The binder covers a basic patch on the antiterminator LoaP from Eubacteriales, a surface of strands and loops rich in lysine. The starting design is a helical, 73-residue minibinder. None of these binders has been made or tested, and all structures and binding outcomes are computed.

Target sequence: MWYAVQVETGKESVIKDYCSKLVNRTTYNDIFVLRFNKVKKFYGKWHQESKVMFPGYIFIDTDTPEQVYEALKKVPAFTSLLGRDKDSFVPIERSKEELFREMVNDNYEIAMSCGLIEGDKVTITDGPLAGKEAMICKINRHKRAATLNVEMFGDKVGVTVGLEVVEKKD

Starting binder: DEEKEIMNDYLNGDLKDDEDVDDMAEILYDLYKKKGGKDPEKFFKKLEKLAKKELKKHKKLFKKVYKLFLKMQ

Backbone model:
């Protein structure tokens, strides 16, 4: 089962690596950062990027969340967070865990998808968004990105993912 | 009209911070050069006309887009 752990924004990878060294490996299946791939144009050329999907969060897959939580309280990065009386370790709904498991690769990254637009309808022809067109609430063809509407952390969240529209027909 | 599509896309959720300003300026510069670009002020006057209503909400950030676009000359 996945648990979200609140961390300082911008330090997700560093804190994930630190936790991987300090938390007993027998208490968890994996510690990871959810990411997405996108492209960015720079001096006329497209460059691939990997971006954090949920800034300020890392994730832990564990069957023993109580043991992981007690270990996290001993990690200096979480000692100052826990001193603020904020619950920084929360379970992810199983429907959302299943959704992201379907979309991520082995590195917990959502790769670029490819699709086409006919009138007002988008169809994903290749990639992790295939079959999930109803979740897409916005496409910016020039940025090569889509926004998914997802309920996470008790709220509706717009999640950015990469999307290449390879054909547009009116 | 590709200008209208770009303005619609960015002014409806994709112009929120300085990273978005950089992205939008790059895309608009590519389009400008593709069309043989000779008059940046005229090009941006067209953009402002296309986006009248929505531009009021993004006035500061779009002004940054224009300034960055001019530096790409």

At the outset, the binder's first helix lies against target Asn140, Arg141 and His142. The following loop reaches Lys138 and Lys143, and the second helix meets Lys41, Lys51, His142 and Lys143.

The D9M+D23M variant should bind far less tightly than the starting design, and it cannot be placed reliably on the target. Binder Asp9 touches target Asn140 and makes a backbone hydrogen bond with Lys138, while Asp23 sits near Lys38, Lys40 and Lys143. Methionines probably suit these polar, positive surroundings poorly.

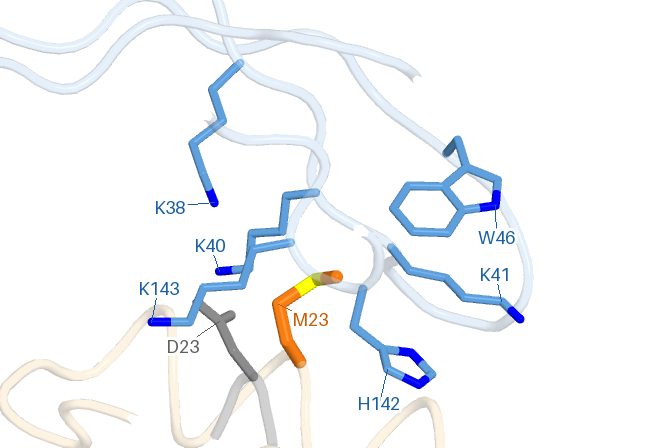
D23M near target Lys38, Lys40 and Lys143, with the old side chain gray, the new one orange and target residues blue. In every panel, a dashed line is a polar contact in that particular model; the text counts only contacts that most of the models share.

The predicted outcome of Y29W is essentially no change in binding. Neither tyrosine nor tryptophan at this second-helix position keeps in contact with the target, so the starting design is retained.

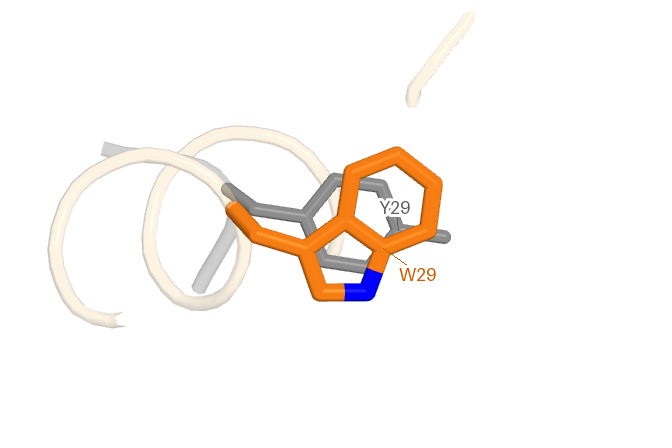
Y29W, with no target residue close enough to be drawn.

Versus the starting design, D9E+I27L is probably the weaker binder, and its placement is uncertain. One substitution lengthens the acid beside target Asn140, and the other moves a branch in the side chain resting on His142. Both are chemically conservative, and their effects cannot be separated here.

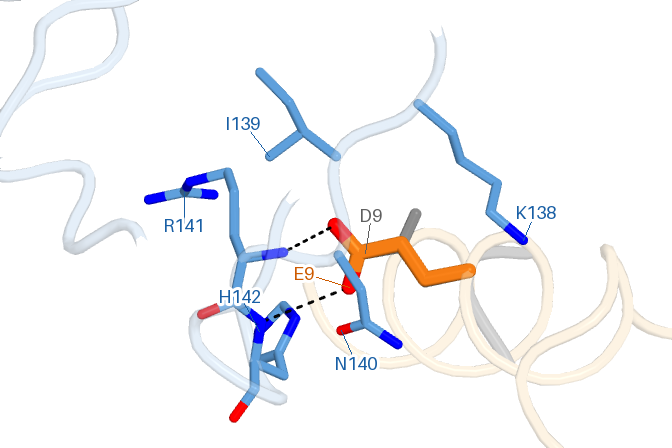
D9E beside target Lys138, Asn140, Arg141 and His142.

Following D14E+E26N, the target is expected to be bound far worse, with no dependable binding geometry. Binder Asp14, in the loop, forms salt bridges with target Lys138 and Lys143 and a hydrogen bond with Asn140. Glutamate keeps the charge but may overreach these partners. Asn26 meanwhile removes an acid lying against target Lys41.

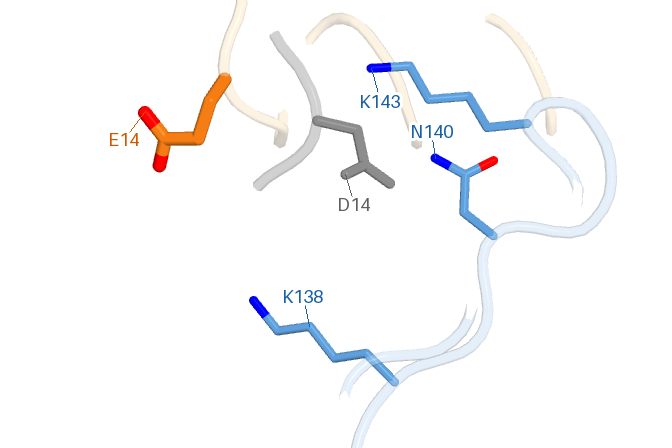
D14E among target Lys138, Asn140 and Lys143.

If the binder is given G13R+D14G, it will likely bind far worse, and the model finds no settled arrangement. The loop loses the Asp14 carboxylate and gains a positive charge near target Lys138, plausibly trading attraction for repulsion.

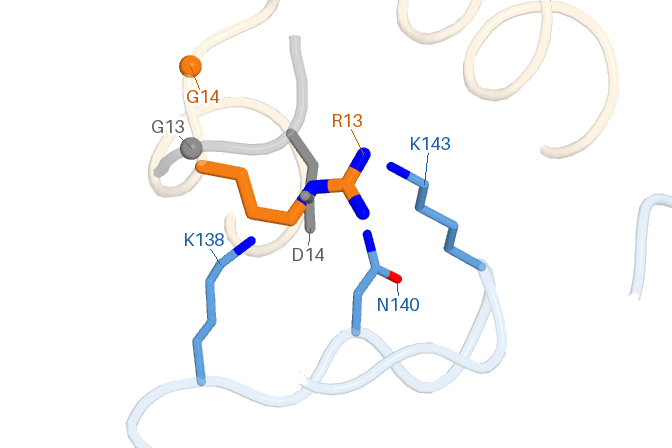
G13R+D14G laid onto the earlier design's pose, near target Lys138, Asn140 and Lys143.

The E2I+Y10F variant should bind about as well as the starting design and is not kept. In the first helix, Ile2 gives up the hydrogen bond from Glu2 to target His142, but binder Glu5 forms one instead. Phe10 leans on target Lys143, which tyrosine only grazes, while binder Lys34 approaches the like-charged target Lys41. These gains and losses may cancel.

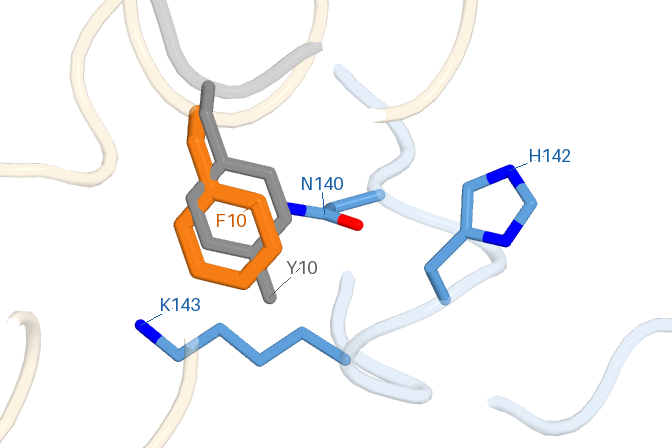
Y10F beside target Asn140, His142 and Lys143.

The predicted outcome of E5L+I6L is a large loss, leaving the binder's position unresolved. Both original residues rest against target His142, and Glu5 also pairs with Arg141. Leucine cannot make that salt bridge, and the altered branching at position 6 may also disturb the fit.

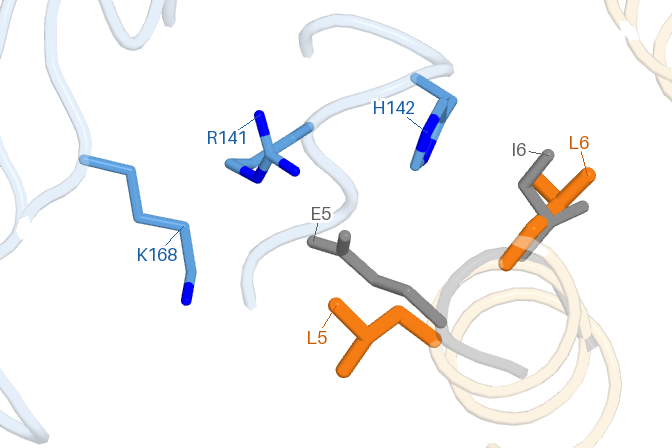
E5L+I6L laid onto the earlier design's pose, near target Arg141, His142 and Lys168.

Versus the starting design, D14Q+E26D is probably a much weaker binder, with no reliable placement. Glutamine can donate and accept hydrogen bonds but cannot replace the salt bridges from Asp14 to target Lys138 and Lys143. The shorter Asp26 may also cover less of target Lys41.

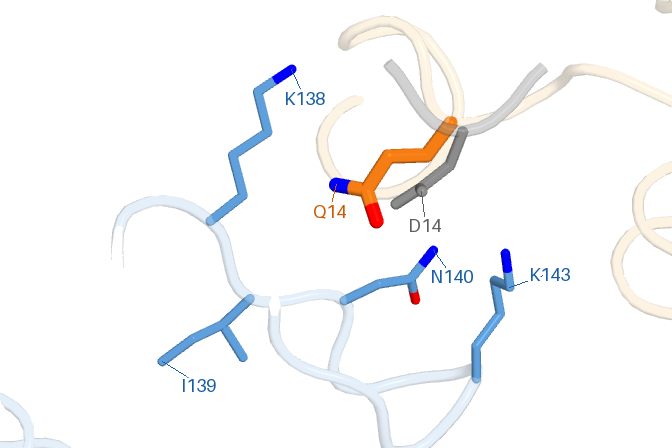
D14Q near target Lys138, Asn140 and Lys143.

Following E26H+Y29W, the target is expected to be bound far better, and this variant becomes the best design so far. Where Glu26 meets only target Lys41, His26 lies along Lys41, Phe42 and Tyr43 and hydrogen-bonds to the Tyr43 backbone. Trp29 now rests on Tyr43 as well. Since Y29W alone is neutral, His26 appears necessary, perhaps by seating the helix where the indole can reach, although E26H is not tried alone.

Elsewhere, binder Asp22 pairs with target Lys40, Ile27 meets Lys41, and Asp9 hydrogen-bonds to His142. Binder Glu2 loses its hydrogen bond to His142, and Glu5 its packing there.

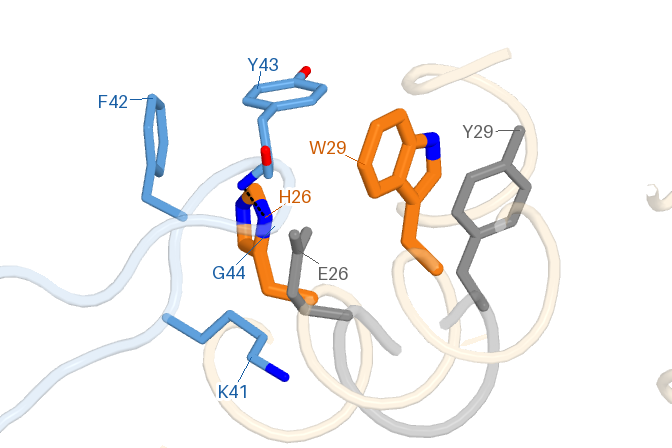
E26H+Y29W with target Lys41, Phe42, Tyr43 and Gly44.

If this design is given E19Q+W29S, it will likely bind far worse, and no trustworthy complex emerges. Gln19 lacks the charge that pairs binder Glu19 with target Lys51, and serine is too small to replace the indole on Tyr43. Either loss could be responsible.

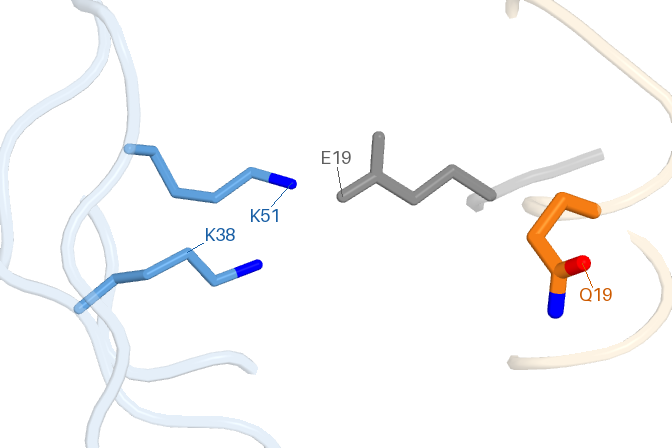
E19Q laid onto the earlier design's pose, near target Lys38 and Lys51.

The D9E variant should bind more tightly than the best design so far, and it is carried forward. Glu9 gives up the backbone hydrogen bond with target Lys138 but keeps the contact with Asn140 and the hydrogen bonds to the Arg141 backbone and His142. It adds packing against Arg141 and a bond to the His142 backbone, and binder Glu2 and Glu5 regain their His142 contacts. The extra methylene seems to improve the carboxylate's reach. The earlier loss with D9E+I27L may therefore reflect Leu27 or the absence of His26 and Trp29.

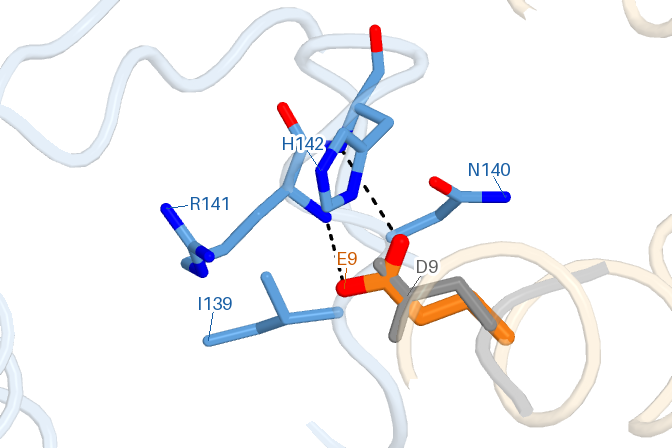
D9E beside target Ile139, Asn140, Arg141 and His142.

The predicted outcome of D14N+D22G is a large loss, with the binding geometry left in doubt. Asparagine matches Asp14 in size but lacks the charge for target Lys138. Gly22 removes the salt bridge to target Lys40 and may also loosen the second helix.

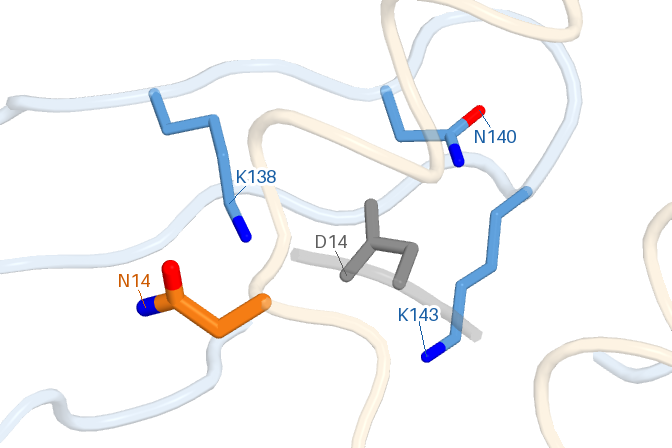
D14N laid onto the earlier design's pose, near target Lys138, Asn140 and Lys143.

Versus the best design so far, E9F+W29Y is probably a far weaker binder, and it cannot be positioned with confidence. Phenylalanine has no side-chain acceptor to continue the hydrogen bonds from Glu9 to target Arg141 and His142. Tyr29 also offers target Tyr43 a smaller ring.

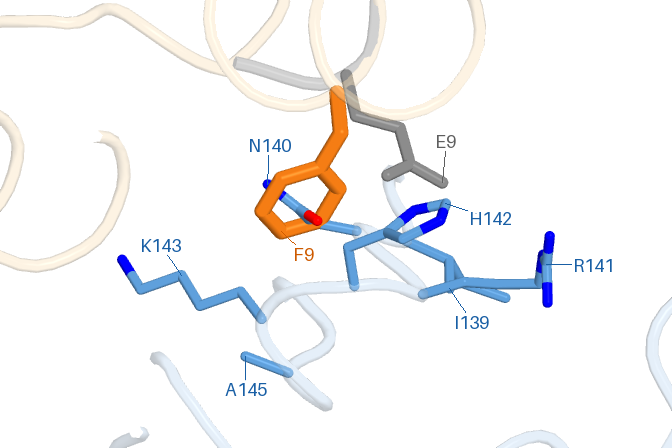
E9F laid onto the earlier design's pose, near target Asn140, Arg141 and His142.

Following E9D+H26N, the target is expected to be bound worse. Asp9 returns to target Lys138 and still bonds to His142, but it loses Arg141 and the His142 backbone, and binder Glu2 and Glu5 slip off His142. Asn26 preserves the hydrogen bond to the target Tyr43 backbone without packing against that residue. Reversing D9E probably explains some of the loss, leaving the share of Asn26 unknown.

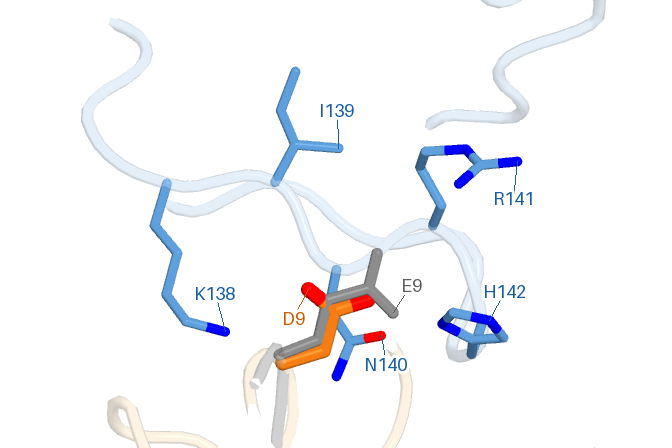
E9D beside target Lys138, Asn140, Arg141 and His142.

If the binder is given D14E+M72R, it will likely bind far worse, and its placement becomes unreliable. The acid serving target Lys138 and Asn140 is again lengthened. In the third helix, Met72 lies against target Tyr43, and arginine there brings positive charge toward an already basic surface.

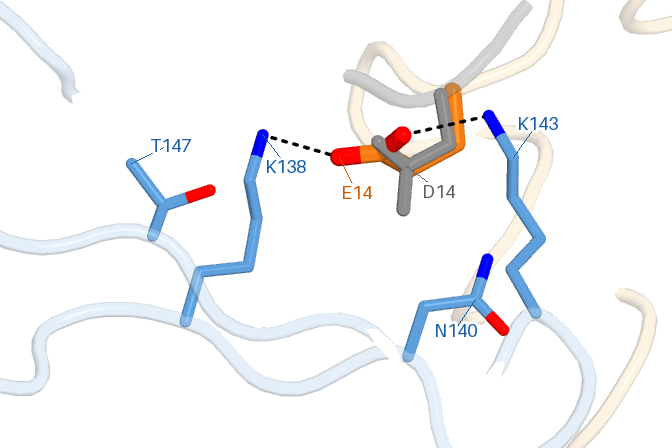
D14E near target Lys138, Asn140, Lys143 and Thr147.

The D17N+D39S variant should bind more tightly and becomes the best design so far. Both positions are in binder loops, and neither holds a lasting contact with the target before or after substitution. The contacts do not explain this gain.

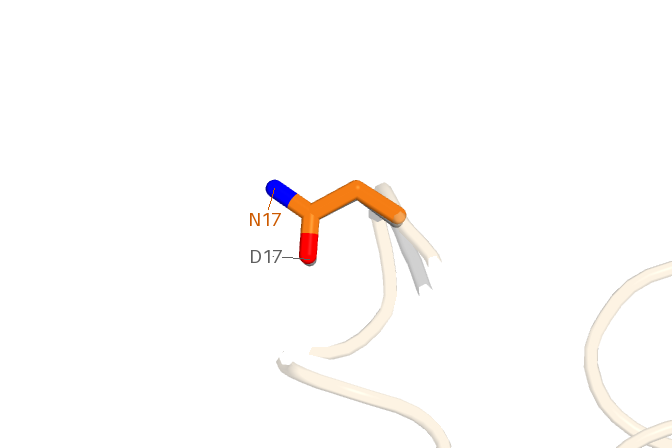
D17N, with no target residue close enough to be drawn.

The predicted outcome of E5I is a loss. Ile5 still rests against target His142, but the salt bridge from Glu5 to Arg141 disappears. This single substitution suggests that the charge matters and that nonpolar contact cannot replace it.

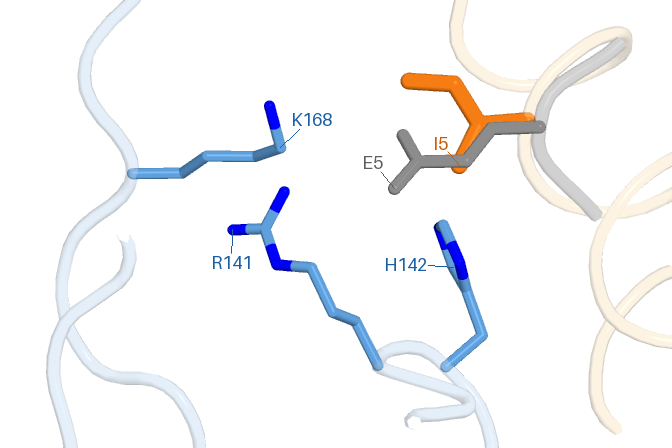
E5I near target Arg141, His142 and Lys168.

Versus the best design so far, Y10T+M72W is probably a much weaker binder, with no dependable placement. Threonine removes the ring that binder Tyr10 lays against target Asn140, and tryptophan may crowd target Tyr43 where the flexible Met72 fits. Neither effect is isolated.

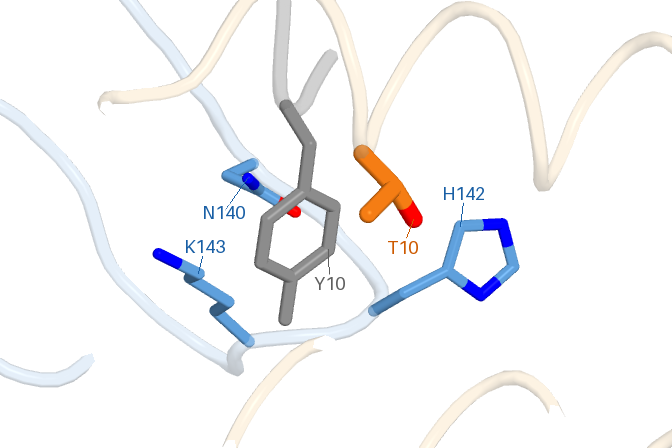
Y10T near target Asn140, His142 and Lys143.

The best design overall carries D9E+D17N+E26H+Y29W+D39S. It is predicted to bind far better than the starting design, through a confidently modelled interface.

Final binder: DEEKEIMNEYLNGDLKNDEDVDDMAHILWDLYKKKGGKSPEKFFKKLEKLAKKELKKHKKLFKKVYKLFLKMQ

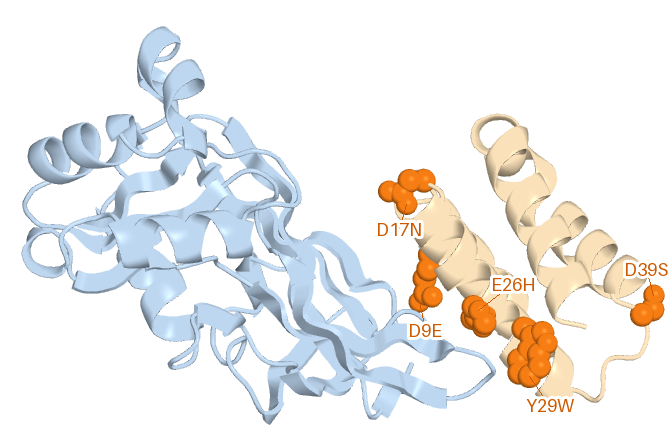
The final complex, with the target pale blue, the binder pale orange and side chains that differ from the start as orange spheres.

For this target, the predictions favor acids placed against its basic residues, together with aromatic contact around Tyr43. In the binder's first helix they favor Glu5 for target Arg141, and glutamate over aspartate at position 9 for hydrogen bonds to Arg141 and His142. In the second helix they favor His26 with Trp29, covering target Lys41 to Tyr43, with Met72 alongside from the third helix. Binder Ile6 and Ile27 supply nonpolar contact with target His142. Binder Glu19, Asp20, Asp22, Asp23 and Asp30 all form salt bridges with target lysines in the final model, although none of these acids is examined in isolation.

Binder Asp14 is best kept as a short acid among target Lys138, Asn140 and Lys143: every variant that replaces it is predicted to bind far worse, although each carries a second substitution. Positions 2 and 10 appear to tolerate isoleucine and phenylalanine together. The predictions argue against removing the charge from acids paired with target lysine or arginine, and, less certainly, against nonpolar residues at position 9, shrinking Trp29 or Tyr10, and adding bulk or positive charge at position 72.